Substitutions in a minibinder against CheD

The target is the probable chemoreceptor glutamine deamidase CheD from Actinomycetota.

Target sequence: MLQNETARGIGGEDPPVVLVSTGEFAIADHPSVLLTPALGSCVGVAIWDAVRMRGALAHVMLPSPGVALKDGNPDRFATVVLPKMVALLGEGLVLKRFVAKIAGGAAMFKGDTQMASIGDRNVEEVKKQLALLRVPVIAEDTGGSHARTMEFHLDTGLVVVRSYLYGIREL

Starting binder sequence: SRARRTIAELQALARRLRKLHRKAKRAVEDATARGAPKGEIRSLMSLQTSVSLALGAVEVNIYLREEALQ

Every structure and outcome here is a computer prediction, and none is measured.

1. What happens when the binder changes from Q to R at position 48, in its second helix? Result: the modelled interface is about as good as before, and the starting design stays. Q48 hydrogen bonds to target S21, whereas the longer R48 only grazes target L19. The binder shifts, losing some contacts and making others near target A68 and L69, which may even out the exchange.

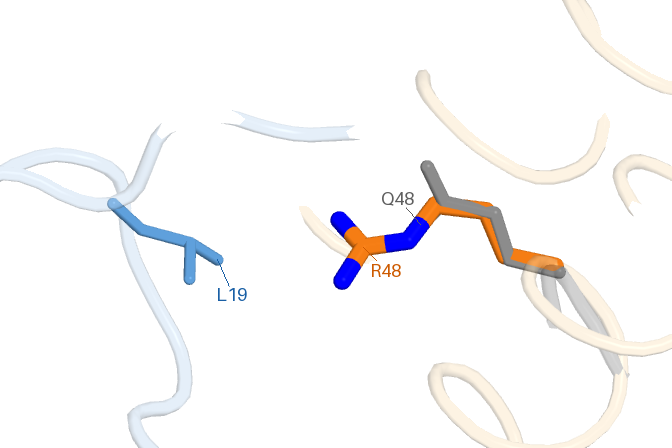
Q to R at position 48 beside target L19, with the old binder overlaid on the new pose, the old side chain gray, the new one orange and target residues blue. These views use one predicted model apiece and draw its polar contacts as dashes; a bond that most other predictions lack is treated as absent in the text.

2. What comes of A to G at position 33, in the first helix, together with V to A at position 60, in the second? Result: the modelled interface improves, and this variant becomes the best design so far. Position 33 has no lasting target contact either way, while A60 rests against target M115 and I118 as V60 does. Binder Q11, A57 and E59 gain contacts, though a few others go. The smaller side chain may let the helix settle differently, but neither substitution is tested alone.

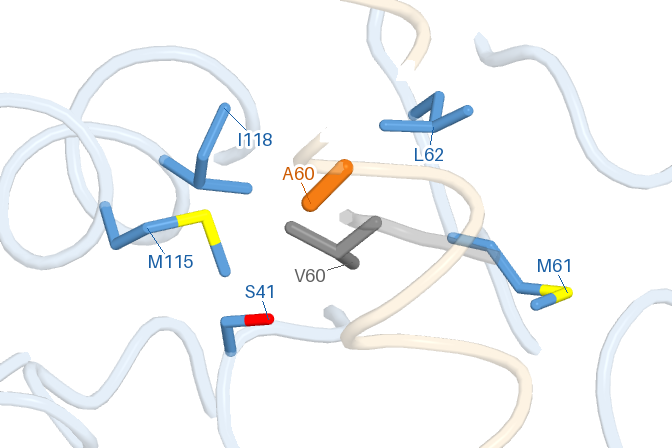
V to A at position 60, with target M61, L62, M115 and I118.

3. How does the second helix take L to M at position 53 and E to Q at position 59? Result: the modelled interface deteriorates, so neither is kept. Binder L53 sits against target A38, which M53 hardly reaches. Q59 still hydrogen bonds to target R76, but a neutral amide cannot form the salt bridge that E59 makes there. Either change could be responsible.

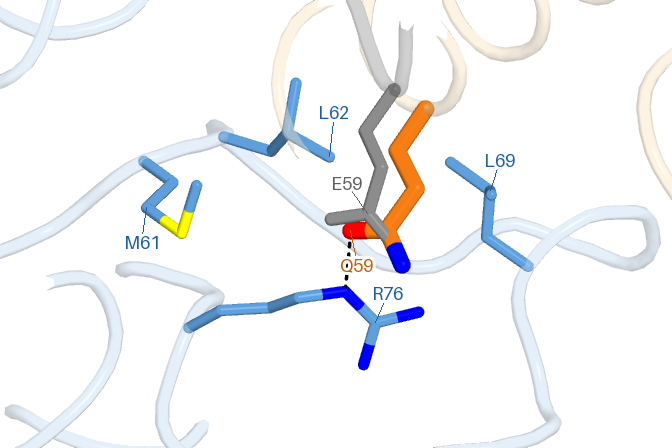
E to Q at position 59, with target M61, L62, L69 and R76.

4. What about E to K at position 59, on its own? Result: there is a large deterioration in the modelled interface, and E59 stays. K59 touches target M61, but it replaces the salt bridge to target R76 with two positive charges close together. Binder Q11 and R18 also lose contacts. Repulsion where there was attraction is the likely cause.

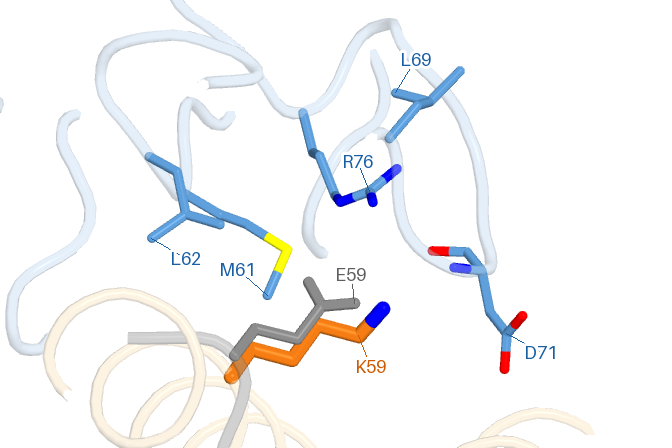
E to K at position 59, with target M61, L69, D71 and R76.

5. What follows from R to Q at position 18 and E to D at position 29, both in the first helix? Result: the modelled interface deteriorates, and the pair is dropped. Binder R18 lies against target D71 and G72 and hydrogen bonds to the D71 backbone. The shorter Q18 barely meets them, and the salt bridge from binder K25 to target E24 disappears. Position 29 makes no steady contact in either form. Arginine's reach may be worth its closeness to the positive target R76, although D29 could share the blame.

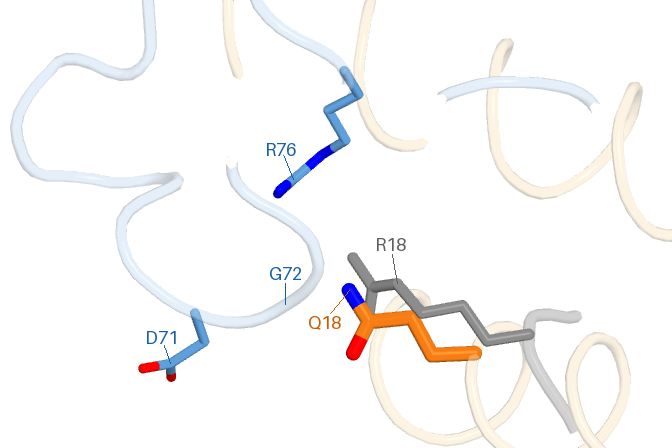
R to Q at position 18, with target D71, G72 and R76.

6. How does A to L at position 57, in the second helix, fare? Result: this variant's modelled interface deteriorates, leaving A57 in place. Both side chains touch target F109, but with leucine, binder L53 loses target A38 and binder N61 loses target M115. The extra bulk may prop the helix away from the surface.

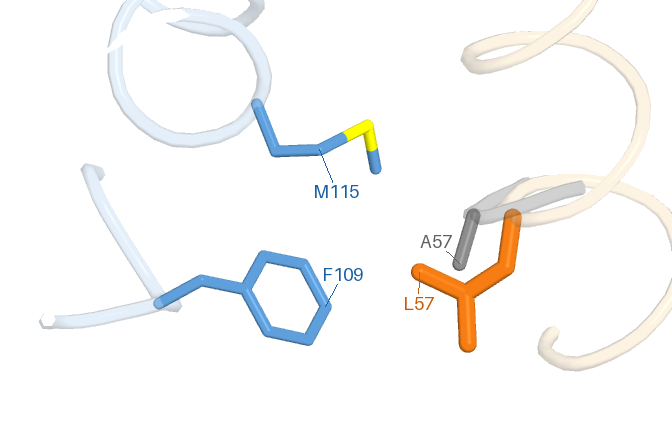
A to L at position 57, with target F109 and M115.

7. What does L to F at position 64, further along that helix, do? Result: the modelled interface is essentially unchanged, and the variant is not adopted. Binder L64 nestles against target Q114, M115 and I118, while F64 meets S117, I118 and R121. The ring seems to trade one set of neighbours for another of similar value.

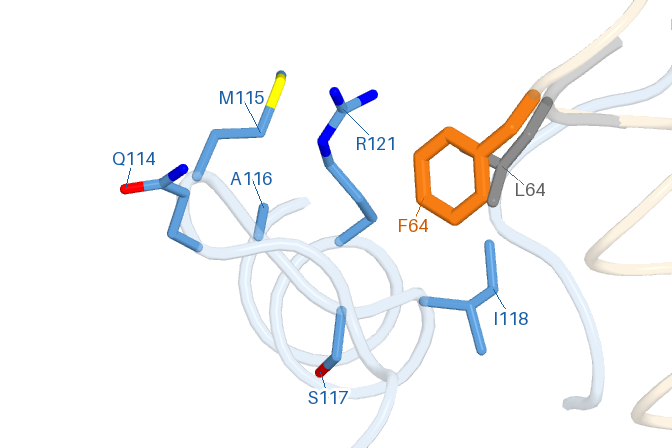
L to F at position 64, with target Q114, M115, S117, I118 and R121.

8. And I to L at position 62 combined with L to E at position 64, both in the second helix? Result: the modelled interface holds about level, so the best design so far stands. Binder L62 keeps target L69 but lets go of A68, and of the three target neighbours at position 64, E64 keeps only I118. Binder Q48 and E59 regain contacts with target S21 and M61, perhaps in compensation. Position 64 appears tolerant even of a charge.

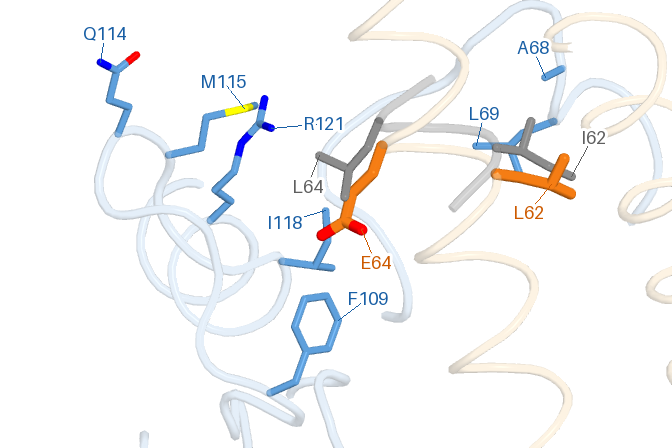
I to L at position 62 and L to E at position 64, with target A68, L69, Q114, M115 and I118.

9. What is the effect of R to Y at position 15, in the first helix, with I to V at position 62? Result: the modelled interface deteriorates, and both are discarded. Binder R15 brushes target D71, whereas Y15 finds no steady partner. V62 loses target A68, and binder Y63 loses target L69. Since the previous variant gives up A68 at no net cost, that loss alone is an unconvincing explanation, and removing a positive charge near D71 may contribute.

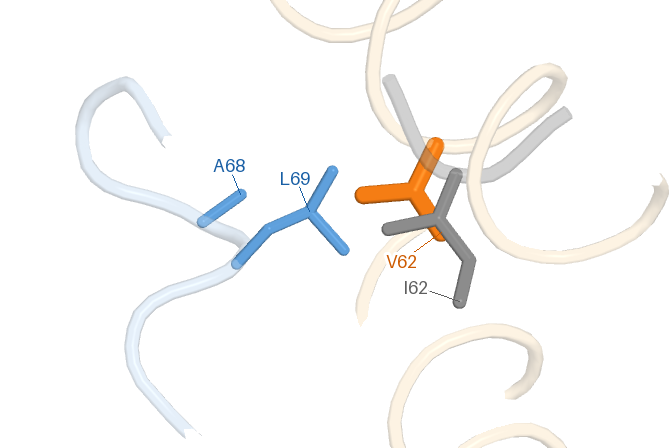
I to V at position 62, with target A68 and L69.

10. What happens with H to R at position 21, in the first helix? Result: the modelled interface improves, making this the best design so far. Binder H21 only skims target S21, but R21 hydrogen bonds to the backbone of target T22. Binder Q48 also recovers its hydrogen bond to target S21, and binder E59 trades target L69 for M61. Arginine's long, flexible side chain probably spans a gap that histidine cannot.

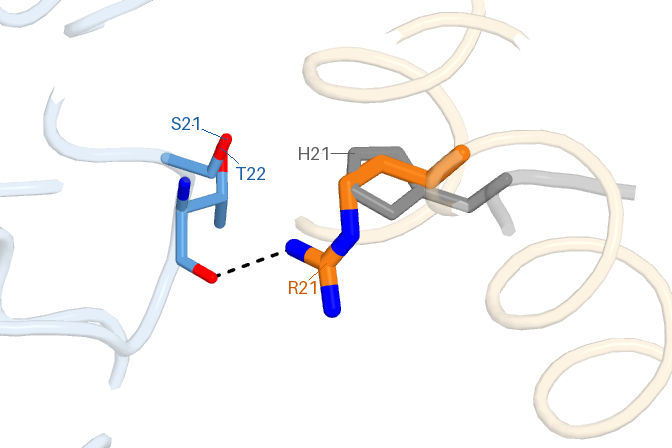
H to R at position 21, with target S21 and T22.

11. What if R to H at position 21 is paired with L to V at position 53? Result: the modelled interface deteriorates sharply, and R21 and L53 remain. Binder H21 loses the hydrogen bond to target T22, and the shorter V53 no longer reaches target A38. Binder T49 comes away from A38 as well. Undoing the previous gain probably explains part of the drop, and the lost packing may add to it.

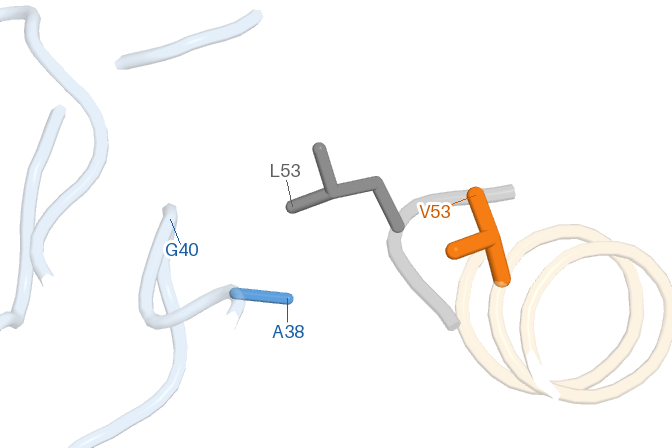
L to V at position 53, with target A38 and G40.

12. How do Q to D at position 11, in the first helix, and E to D at position 66, in the second, work together? Result: a large deterioration of the modelled interface rules the pair out. Binder D66 preserves the contacts of E66, lying along target G66, V67 and A68 and hydrogen bonding to the backbone of the last two. Binder D11, however, gives up the hydrogen bond from Q11 to the target A68 backbone and puts a negative charge near target D71. Binder R15 and R18 lose contacts there too. This points toward D11, without isolating it.

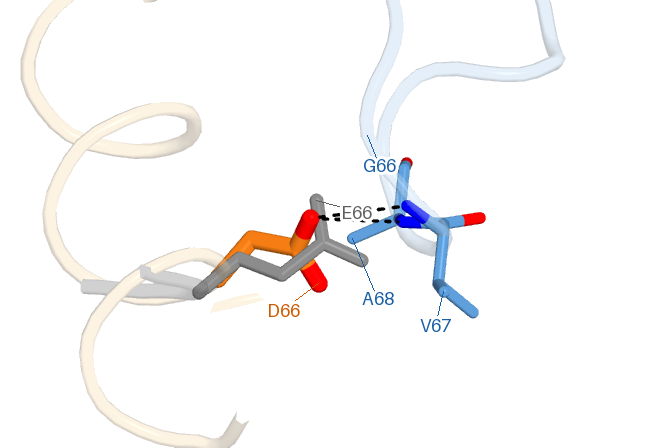
E to D at position 66, with target G66, V67 and A68.

13. What comes of K to H at position 25, in the first helix, and Y to E at position 63, in the second? Result: the modelled interface deteriorates greatly, with no reliable placement of the binder, and neither is kept. In the best design so far, binder K25 forms a salt bridge with target E24, and binder Y63 lies among target L62, P63, L69 and I118. A charged glutamate should suit that nonpolar patch poorly, and histidine is a weak partner for an acid, but the new contacts are unknown.

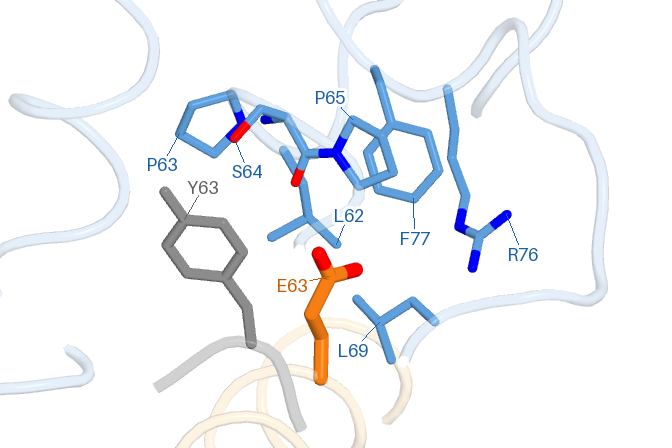
Y to E at position 63, with target L62, P63, L69 and F77.

14. What does L to T at position 55, in the second helix, bring? Result: the modelled interface deteriorates steeply, so L55 is retained. Leucine presses against target M61, while the small, polar threonine makes no lasting contact. Binder R18 and R21 also lose contacts with the target. This suggests that the hydrophobic contact helps position both helices.

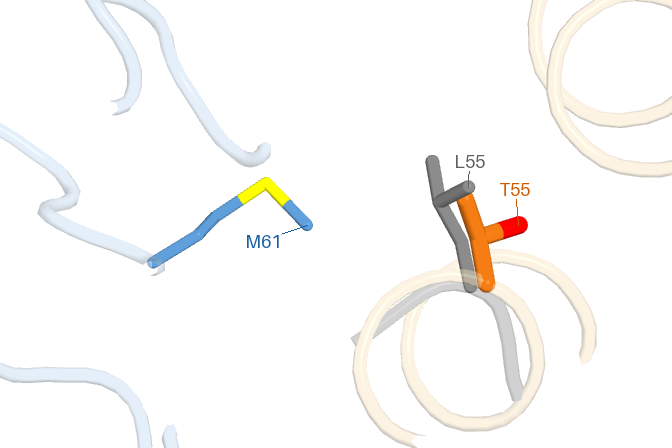
L to T at position 55, with target M61.

15. How does the design respond to L to F at position 53 with E to M at position 59? Result: the modelled interface again deteriorates by a large margin, and the variant is set aside. Binder F53 still touches target A38. Binder M59 rests on target M61, L62 and R76 but has no charge to pair with R76, and binder R15 loses its salt bridge to target D71. The effect of F53 cannot be separated, yet every variant lacking E59 does worse, which suggests that the acid matters.

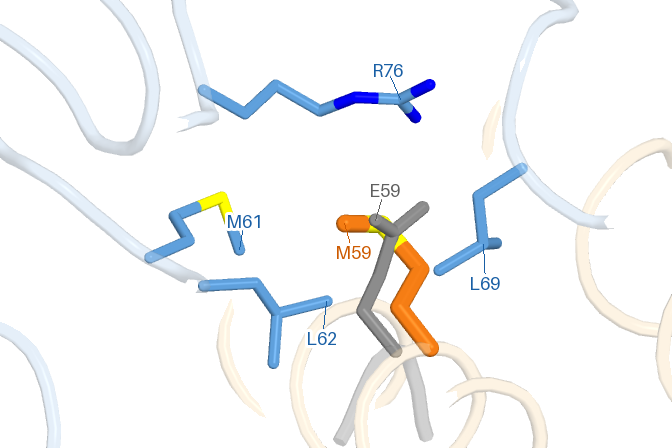
E to M at position 59, with target M61, L62, L69 and R76.

16. What about T to E at position 49, in the second helix? Result: the modelled interface deteriorates, and T49 stays. Binder T49 touches target A38, and E49 reaches P37 as well, but neither offers its charge a partner. Further along, binder A60 loses target M115 and binder L64 loses target Q114. The larger, charged side chain may nudge the helix out of place.

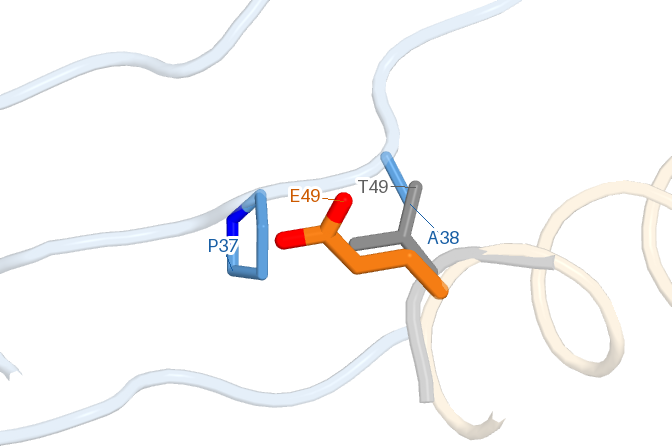
T to E at position 49, with target P37 and A38.

The best design overall is variant 10, which carries A to G at position 33, V to A at position 60 and H to R at position 21. Its modelled interface is confidently predicted and much improved over the start.

Final binder sequence: SRARRTIAELQALARRLRKLRRKAKRAVEDATGRGAPKGEIRSLMSLQTSVSLALGAVEANIYLREEALQ

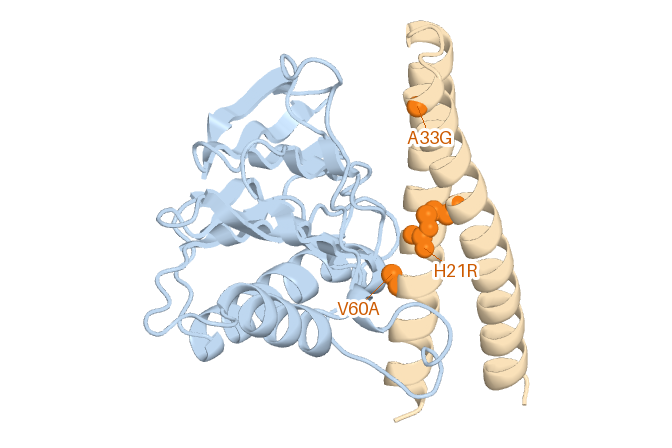
The final complex, with the target pale blue, the binder pale orange and the side chains that differ from the start as orange spheres.

Against this target, the predictions favor a second helix that fits closely onto nonpolar residues and pairs one acid with a target arginine. The clearest evidence, from single substitutions, is for leucine at binder position 55 against target M61, glutamate at 59 facing target R76, a small alanine at 57 beside target F109, and threonine over glutamate at 49 near target A38. Paired substitutions give less certain support to alanine at 60 against target M115 and I118, leucine at 53 against target A38, and tyrosine at 63 in the patch around target L62 and L69. Positions 48 and 64 appear more forgiving.

On the first helix, the predictions favor long side chains that donate hydrogen bonds or carry positive charge. Arginine at binder position 21, reaching the target T22 backbone, is the best supported. Binder Q11 near target A68, R15 and R18 near target D71, and K25 opposite target E24 fit the same pattern, though each is changed only in a pair. The predictions argue against a positive or neutral residue at 59, extra bulk at 57, a small polar residue at 55, and probably an acid near target D71 or in place of binder Y63.